# Recognizing a Tryptophan on a Helix-Turn-Helix Protein

A tryptophan projects from one helix of this target, a helix-turn-helix domain-containing protein from Pseudomonadaceae. Its indole ring offers a broad face for packing and an NH group for hydrogen bonding, and lysine and arginine side chains lie nearby. A series of variants of an 80-residue minibinder was ranked against this site. All structures and effects on binding were computed rather than measured, and may be mistaken.

Target sequence: METTKSDSDLCREALEKVLELCKGSQSELARRIGGTVKQPHVWKWLRAGRVPVERVHAVSRAVDGAVLPHELRPDLPELFPAPDVVSAAAGKLVASGGSAVAKAA

Starting binder: SFHIPKRLTKRFERIYIDYLNNGKTVSKDDVKEFAKALQDLIDNADKYGFPQKVKKFVNNSPDLPPEEQVELMWELVQDQ

In silico complex, binder last:
Amino acid sequence: METTKSDSDLCREALEKVLELCKGSQSELARRIGGTVKQPHVWKWLRAGRVPVERVHAVSRAVDGAVLPHELRPDLPELFPAPDVVSAAAGKLVASGGSAVAKAA
Amino acid sequence: SFHIPKRLTKRFERIYIDYLNNGKTVSKDDVKEFAKALQDLIDNADKYGFPQKVKKFVNNSPDLPPEEQVELMWELVQDQ
Repeated sequence: METTKSDSDLCREALEKVLELCKGSQSELARRIGGTVKQPHVWKWLRAGRVPVERVHAVSRAVDGAVLPHELRPDLPELFPAPDVVSAAAGKLVASGGSAVAKAA
Repeated sequence: SFHIPKRLTKRFERIYIDYLNNGKTVSKDDVKEFAKALQDLIDNADKYGFPQKVKKFVNNSPDLPPEEQVELMWELVQDQ
């Protein structure tokens, strides 16, 4: 059953994990994202069960990459591809001095 | 759950329908009418049984453009 979870279930779970990292506070998530994002927007995302495409990177940054863009929208792999774990581990980590935090791979 | 009085949901619905029929813009008169209905929700949130997330929703809605307020309020009304 692990591989039978729908993309919409995965989108919702990822957003709920982001909210848990904000201690359940929709206002705190909105504050971290900043700009024009306010608590009613976060409320709507939770009702829909997904982060809108244009907010995916900002949401990931709001939790310091603990939930990555491809995890927030696994239904959109062309827009948010999973990191190339082999390439990221070998090339990117070496080039950037070994920091894996931003990659989360 | 929470309860928005039917007199207010009917006003939010009319404004939403007019918004859709007006090329997704909110008329100047409907901006005023929406603001009055929203203020009623803000002022009477306890009477209507609003949980904290809904109280924050209505209190933060005035910070949004009118078109977003109308859209989001209709979503809230449908969710009660």

The tryptophan is the target's Trp43. In the starting model, the binder's third helix met target residues Gln26, Gln39, Pro40 and Trp43, and the following loop lay against Lys38 and Pro40. Its fourth helix faced the target's His41, Trp43, Lys44 and Arg47. Each trial was built on the best design so far and compared with it.

## Trial 1. Lys53Asp

Lys53, in the binder's third helix, rested against target Gln26 and hydrogen-bonded through its backbone to Gln39. Replacing it with aspartate was predicted to stabilize the complex greatly, and the substitution was kept. Asp53 retained the backbone bond and touched target Trp43 in place of Gln26. Exchanging a positive charge for a negative one probably suited this basic site.

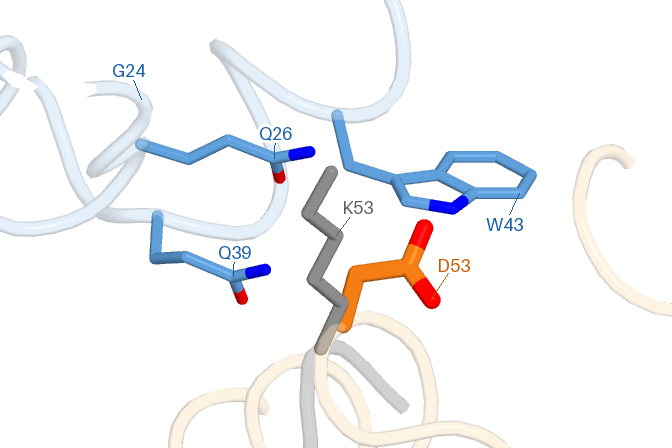
Lys53Asp, with the old side chain in gray, the new one in orange, and target Gly24, Gln26, Gln39 and Trp43 in blue. Throughout, dashed lines are the polar contacts of just the one model drawn; the description keeps to bonds found in a majority of the models.

## Trial 2. Lys56Asp and Ser61Leu

On the same binder helix, Lys56 lay against target Gln39, while Ser61 only grazed Pro40. With both substituted, predicted affinity was higher, and the pair was carried forward. Asp56 still touched Gln39, and Leu61 now rested on Pro40. A second charge reversal and better hydrophobic cover for the proline ring could each have helped, but their effects were not separated.

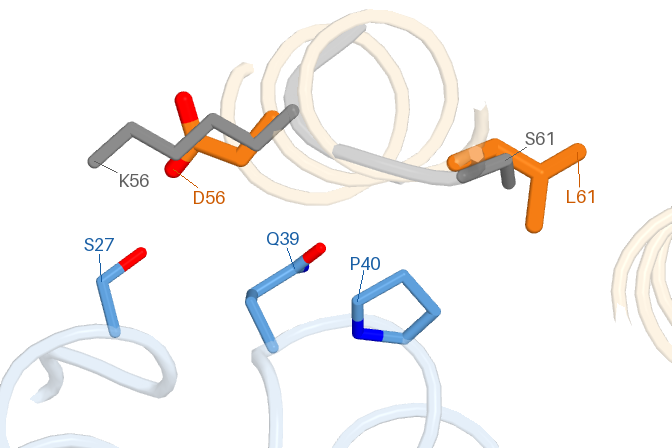
Lys56Asp and Ser61Leu beside target Ser27, Gln39 and Pro40.

## Trial 3. Leu64Phe

The binder's loop residue Leu64 touched target Lys38, Pro40 and His41. The phenylalanine variant was a much poorer predicted binder and was dropped. The ring reached the same residues, but binder Leu72 lost contact with target Lys44, while binder Asp53 gained a hydrogen bond to Trp43. The larger, flatter side chain may have shifted the way the binder sat.

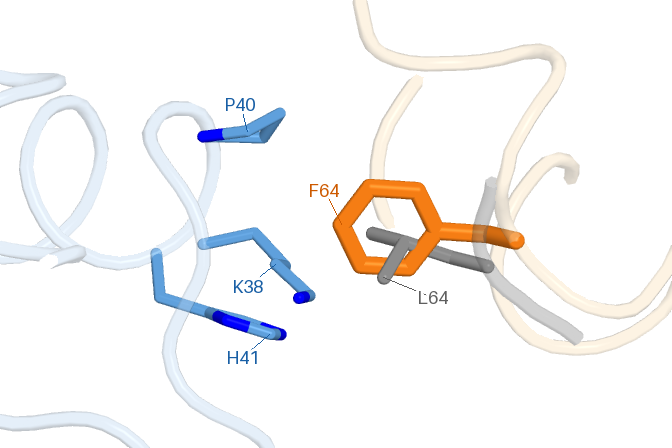
Leu64Phe with target Lys38, Pro40 and His41.

## Trial 4. Phe57Thr and Asn60Gln

In the third helix, binder Phe57 lay against target Pro40 and Trp43, its backbone bonded to Gln39, and binder Asn60 also touched Pro40. The double substitution was far inferior by the score and was not kept. Both new residues preserved those contacts and added hydrogen bonds to Gln39, and binder Glu75 met Trp43. However, binder Asp53 and Asp56 lost their contacts with Gln39. The new polar bonds possibly could not repay the loss of a large aromatic surface.

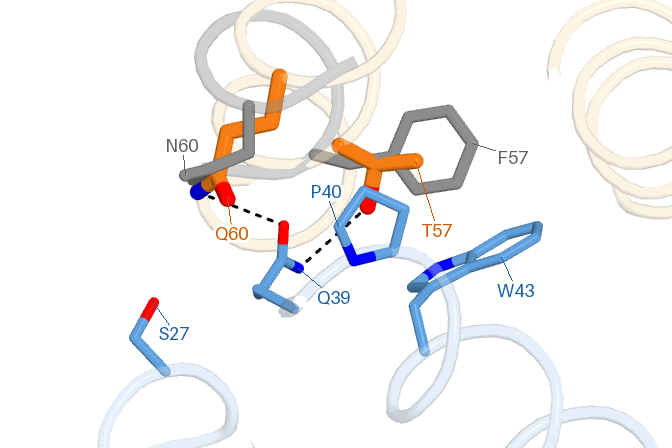
Phe57Thr and Asn60Gln near target Ser27, Gln39, Pro40 and Trp43.

## Trial 5. Asp53Leu and Asp56His

Both binder aspartates contacted target Gln39, and Asp53 also touched Trp43. Replacing them left predicted affinity much lower, so they stayed. Leu53 lay against target Gln26, giving up Gln39 and Trp43, while His56 remained on Gln39 and binder Glu75 reached Trp43. The removal of two negative charges near a basic surface was a plausible cause.

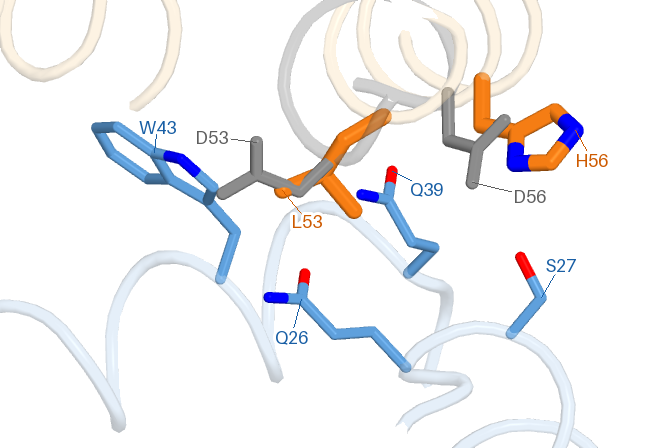
Asp53Leu and Asp56His with target Gln26, Ser27, Gln39 and Trp43.

## Trial 6. Asp56Asn and Leu61Arg

Binder Asp56 and Leu61 rested on target Gln39 and Pro40, respectively. The two substitutions were predicted to destabilize the complex severely and were discarded. No reliable bound arrangement emerged, so there were no contacts to explain the result. The pair made the binder more positive and put a charge where leucine had covered proline, either of which could have hurt.

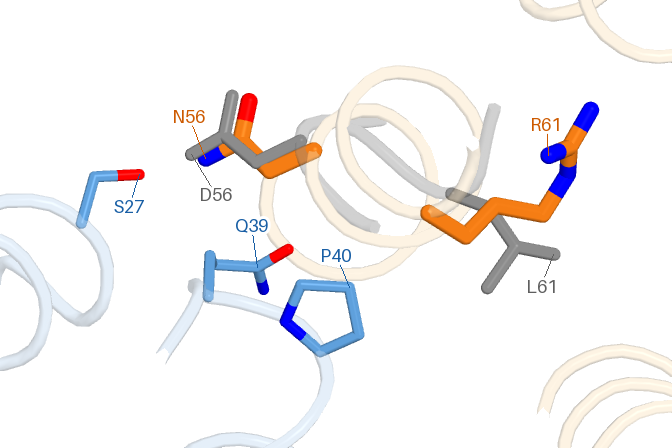
Asp56Asn and Leu61Arg near target Ser27, Gln39 and Pro40.

## Trial 7. Val58Leu, Glu75Trp and Asp79Ala

Val58, in the binder's third helix, had no consistent contact with the target. In its fourth helix, Glu75 and Asp79 formed salt bridges with target Arg47, and Asp79 also lay against Trp43 and Arg47. The triple variant was a better predicted binder and became the best design so far.

Trp75 spread across target Lys44, Arg47 and Ala48, Ala79 still touched Trp43 and Arg47, and binder Asp53 gained a hydrogen bond to Trp43. Leu58 made no lasting contact. Nonpolar packing may have made up for the lost salt bridges, or leucine may have steadied the binder's fold, but no single substitution could be credited.

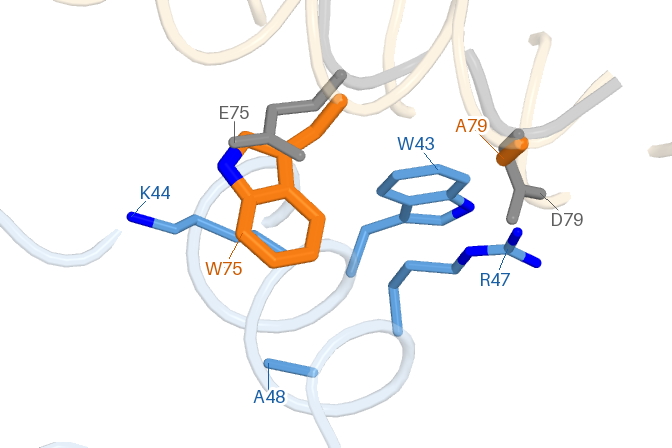
Glu75Trp and Asp79Ala beside target Trp43, Lys44, Arg47 and Ala48.

## Trial 8. Glu68Lys

Glu68, in the binder's fourth helix, was hydrogen-bonded to target His41. With lysine there, predicted affinity was far lower, and glutamate was retained. The variant could not be placed on the target with confidence. Lysine cannot accept a hydrogen bond as a carboxylate does, and its charge was probably unwelcome near target Lys38 and Lys44.

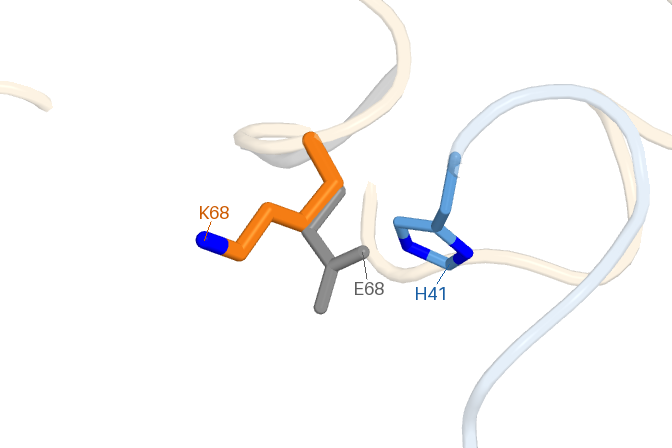
Glu68Lys laid onto the earlier design's pose, with target His41.

## Trial 9. Asp56Pro

Binder Asp56 touched target Gln39 from within the third helix. Proline made the design far inferior by the score, with no dependable model of the complex, and was rejected. Lacking a backbone NH, proline may have distorted the helix as well as removing a negative charge.

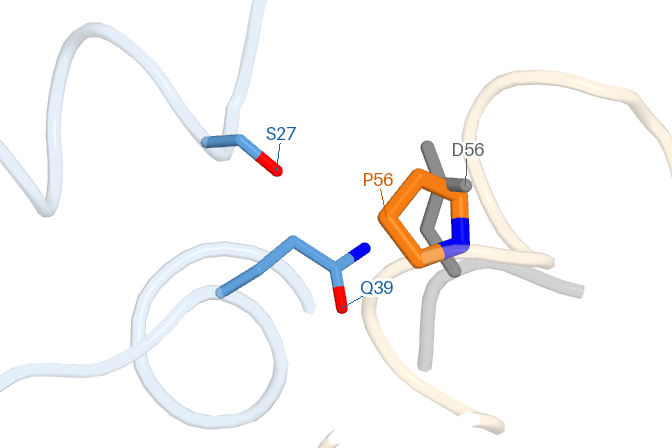
Asp56Pro superimposed on the earlier design's pose, with target Ser27 and Gln39.

## Trial 10. Asn60Tyr and Glu68Tyr

Tyrosines replaced binder Asn60, which touched target Pro40, and binder Glu68, the partner of His41. The result was a much poorer predicted binder and was set aside. Its placement was uncertain. Loss of the glutamate would fit trial 8, although crowding by either ring was also possible.

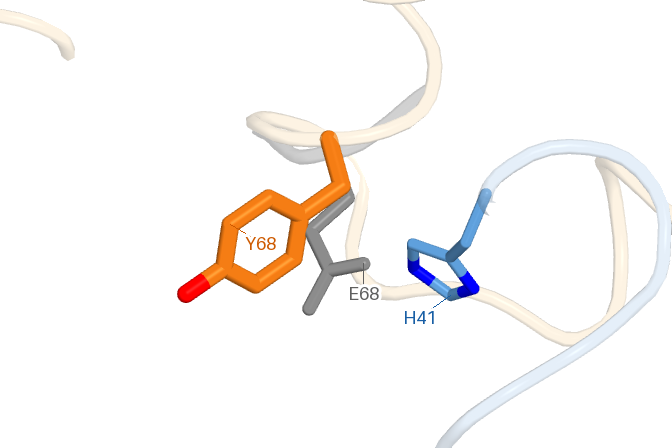
Glu68Tyr laid onto the earlier design's pose, beside target His41.

## Trial 11. Asp56Leu and Glu68Ile

Aliphatic side chains replaced binder Asp56, next to target Gln39, and binder Glu68, bonded to His41. This pair was predicted to destabilize the complex strongly and was not adopted. No trustworthy binding geometry was found. Nonpolar groups could supply neither the hydrogen bond nor the negative charges, which probably mattered.

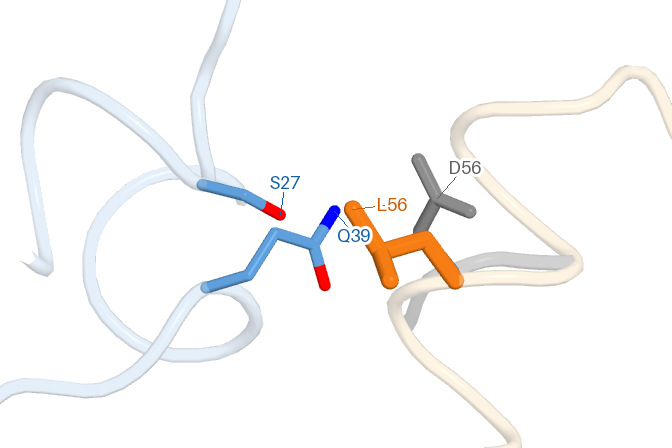
Asp56Leu overlaid on the earlier design's pose, with target Ser27 and Gln39.

## Trial 12. Phe57Tyr

This substitution added a hydroxyl to the binder ring that lay against target Pro40 and Trp43. Predicted affinity was much lower, and phenylalanine stayed. Tyr57 kept the same contacts, including the backbone bond to Gln39. Binder Phe2 and Trp75 now reached Trp43, while binder Leu64 left Pro40. These shifts did not readily explain so large a loss, though burying an unpaired hydroxyl might.

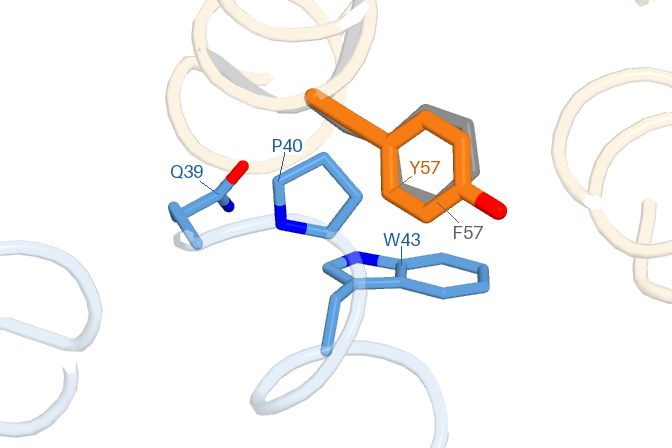
Phe57Tyr with target Gln39, Pro40 and Trp43.

## Trial 13. Phe57Val, Leu64His and Glu68Asp

Between them, binder Phe57, Leu64 and Glu68 contacted the target from Lys38 to His41, as well as Trp43. Changing all three gave a design far inferior by the score, which was abandoned. It had no well-defined position on the target. Valine's smaller surface, histidine's polarity and aspartate's shorter reach could all have contributed.

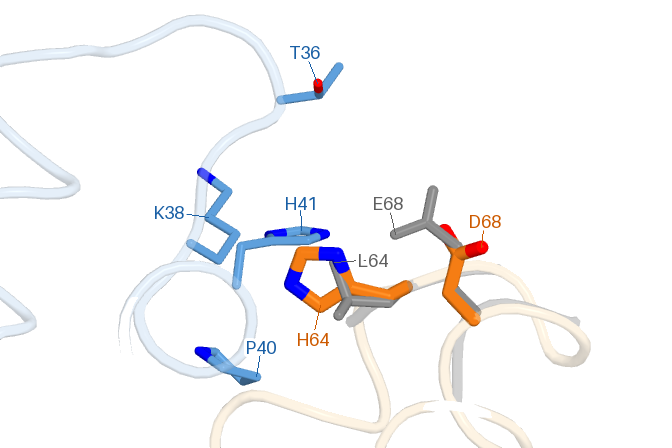
Leu64His and Glu68Asp laid onto the earlier design's pose, with target Thr36, Lys38, Pro40 and His41.

## Trial 14. Asn60Asp, Leu72Phe and Trp75Glu

Binder Asn60 touched target Pro40, binder Leu72 touched Pro40 and Lys44, and binder Trp75 covered Lys44, Arg47 and Ala48. Predicted affinity was essentially unchanged by the substitutions, and none was carried forward. Asp60 added a hydrogen bond to the backbone of target Gln39, and Phe72 also reached His41. Glu75 lay on Lys44 and formed salt bridges with it and Arg47, while binder Asp53 lost its hydrogen bond to Trp43. Gains and losses may have cancelled.

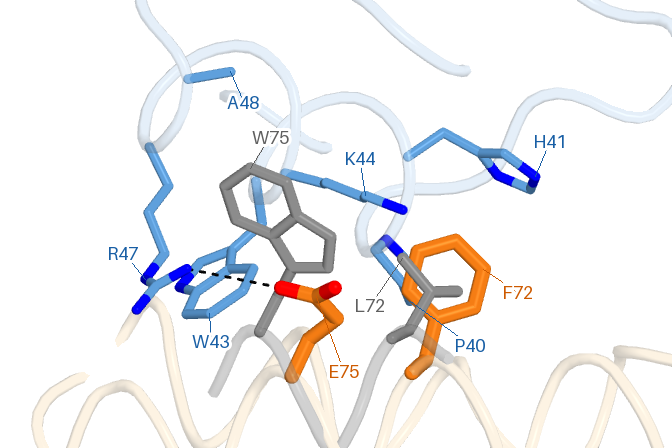
Trp75Glu and Leu72Phe among target Pro40, His41, Trp43, Lys44, Arg47 and Ala48.

## Trial 15. Phe57Met

Methionine replaced the binder's aromatic ring against target Pro40 and Trp43. The variant was a poorer predicted binder and was not kept. Met57 preserved the old contacts. Binder Val54 and Trp75 gained contact with Trp43 as binder Ala79 lost it, and binder Asn60 bonded to target Gln39 as Asp56 left it. A flexible hydrophobic chain seemed only a partial replacement for the rigid ring, though it cost less than tyrosine.

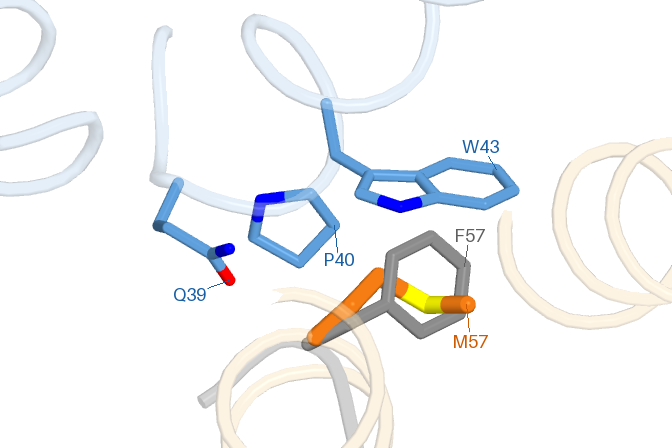
Phe57Met beside target Gln39, Pro40 and Trp43.

## Trial 16. Trp75Asp

Binder Trp75, lying across target Lys44, Arg47 and Ala48, gave way to a small acid. The variant was about level by the score, and tryptophan remained. Asp75 contacted only Lys44, forming a salt bridge that perhaps offset the lost packing.

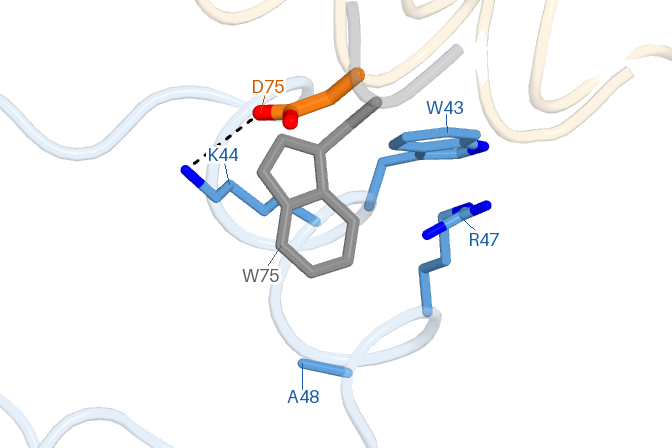
Trp75Asp with target Trp43, Lys44, Arg47 and Ala48.

## Trial 17. Trp75Tyr

A smaller aromatic replaced the same binder tryptophan over target Lys44, Arg47 and Ala48. It was predicted neither to stabilize nor to destabilize the complex appreciably, and was not adopted. Tyr75 touched target Trp43, Lys44 and Arg47 and hydrogen-bonded to the backbone of Ala48, while binder Phe2 and Val54 reached Trp43. The absence of any clear gain suggested a tolerant position.

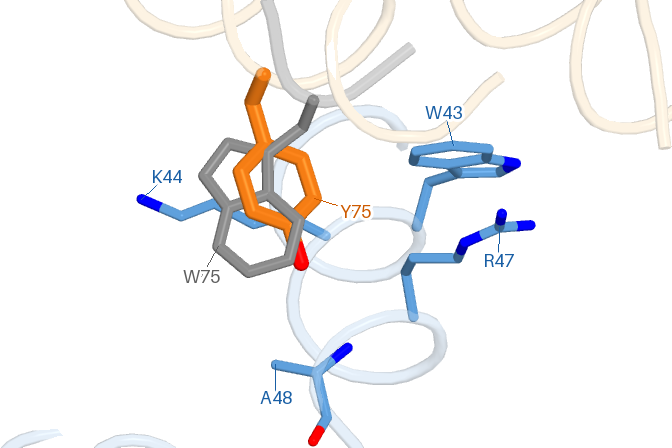
Trp75Tyr with target Trp43, Lys44, Arg47 and Ala48.

## What the predictions favor

The best design overall came from trial 7 and carried Lys53Asp, Lys56Asp, Val58Leu, Ser61Leu, Glu75Trp and Asp79Ala. It was a far better predicted binder than the starting design, and its interface was modelled with confidence.

Final binder: SFHIPKRLTKRFERIYIDYLNNGKTVSKDDVKEFAKALQDLIDNADKYGFPQDVKDFLNNLPDLPPEEQVELMWWLVQAQ

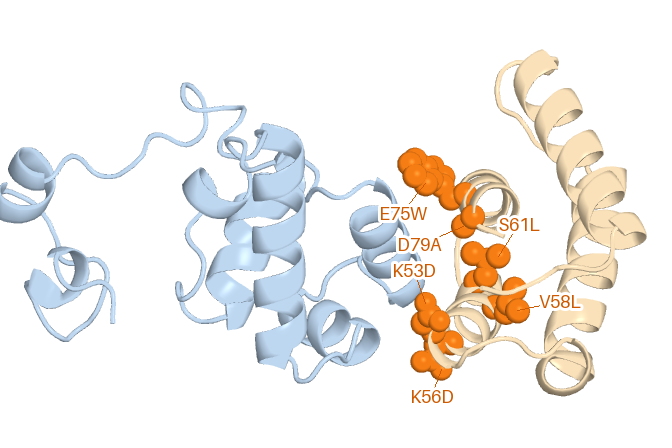
The final complex, with the target in pale blue, the binder in pale orange, and side chains that differ from the start as orange spheres.

The predictions favor a closely fitted hydrophobic center over target Pro40 and Trp43. It rests on the binder's Phe57 and Leu64, with Leu61, Leu72 and the untested Leu76 alongside. Around it they favor acidic binder residues: Asp53 near target Gln39 and Trp43, Glu68 paired with target His41 and, less certainly, Asp56. Binder position 75 accepts either an aromatic ring or an acid against target Lys44, and alanine suffices at position 79 in this design.

The predictions argue against lysine at binder position 53 or 68, proline at 56, phenylalanine at 64, and even conservative replacements for Phe57.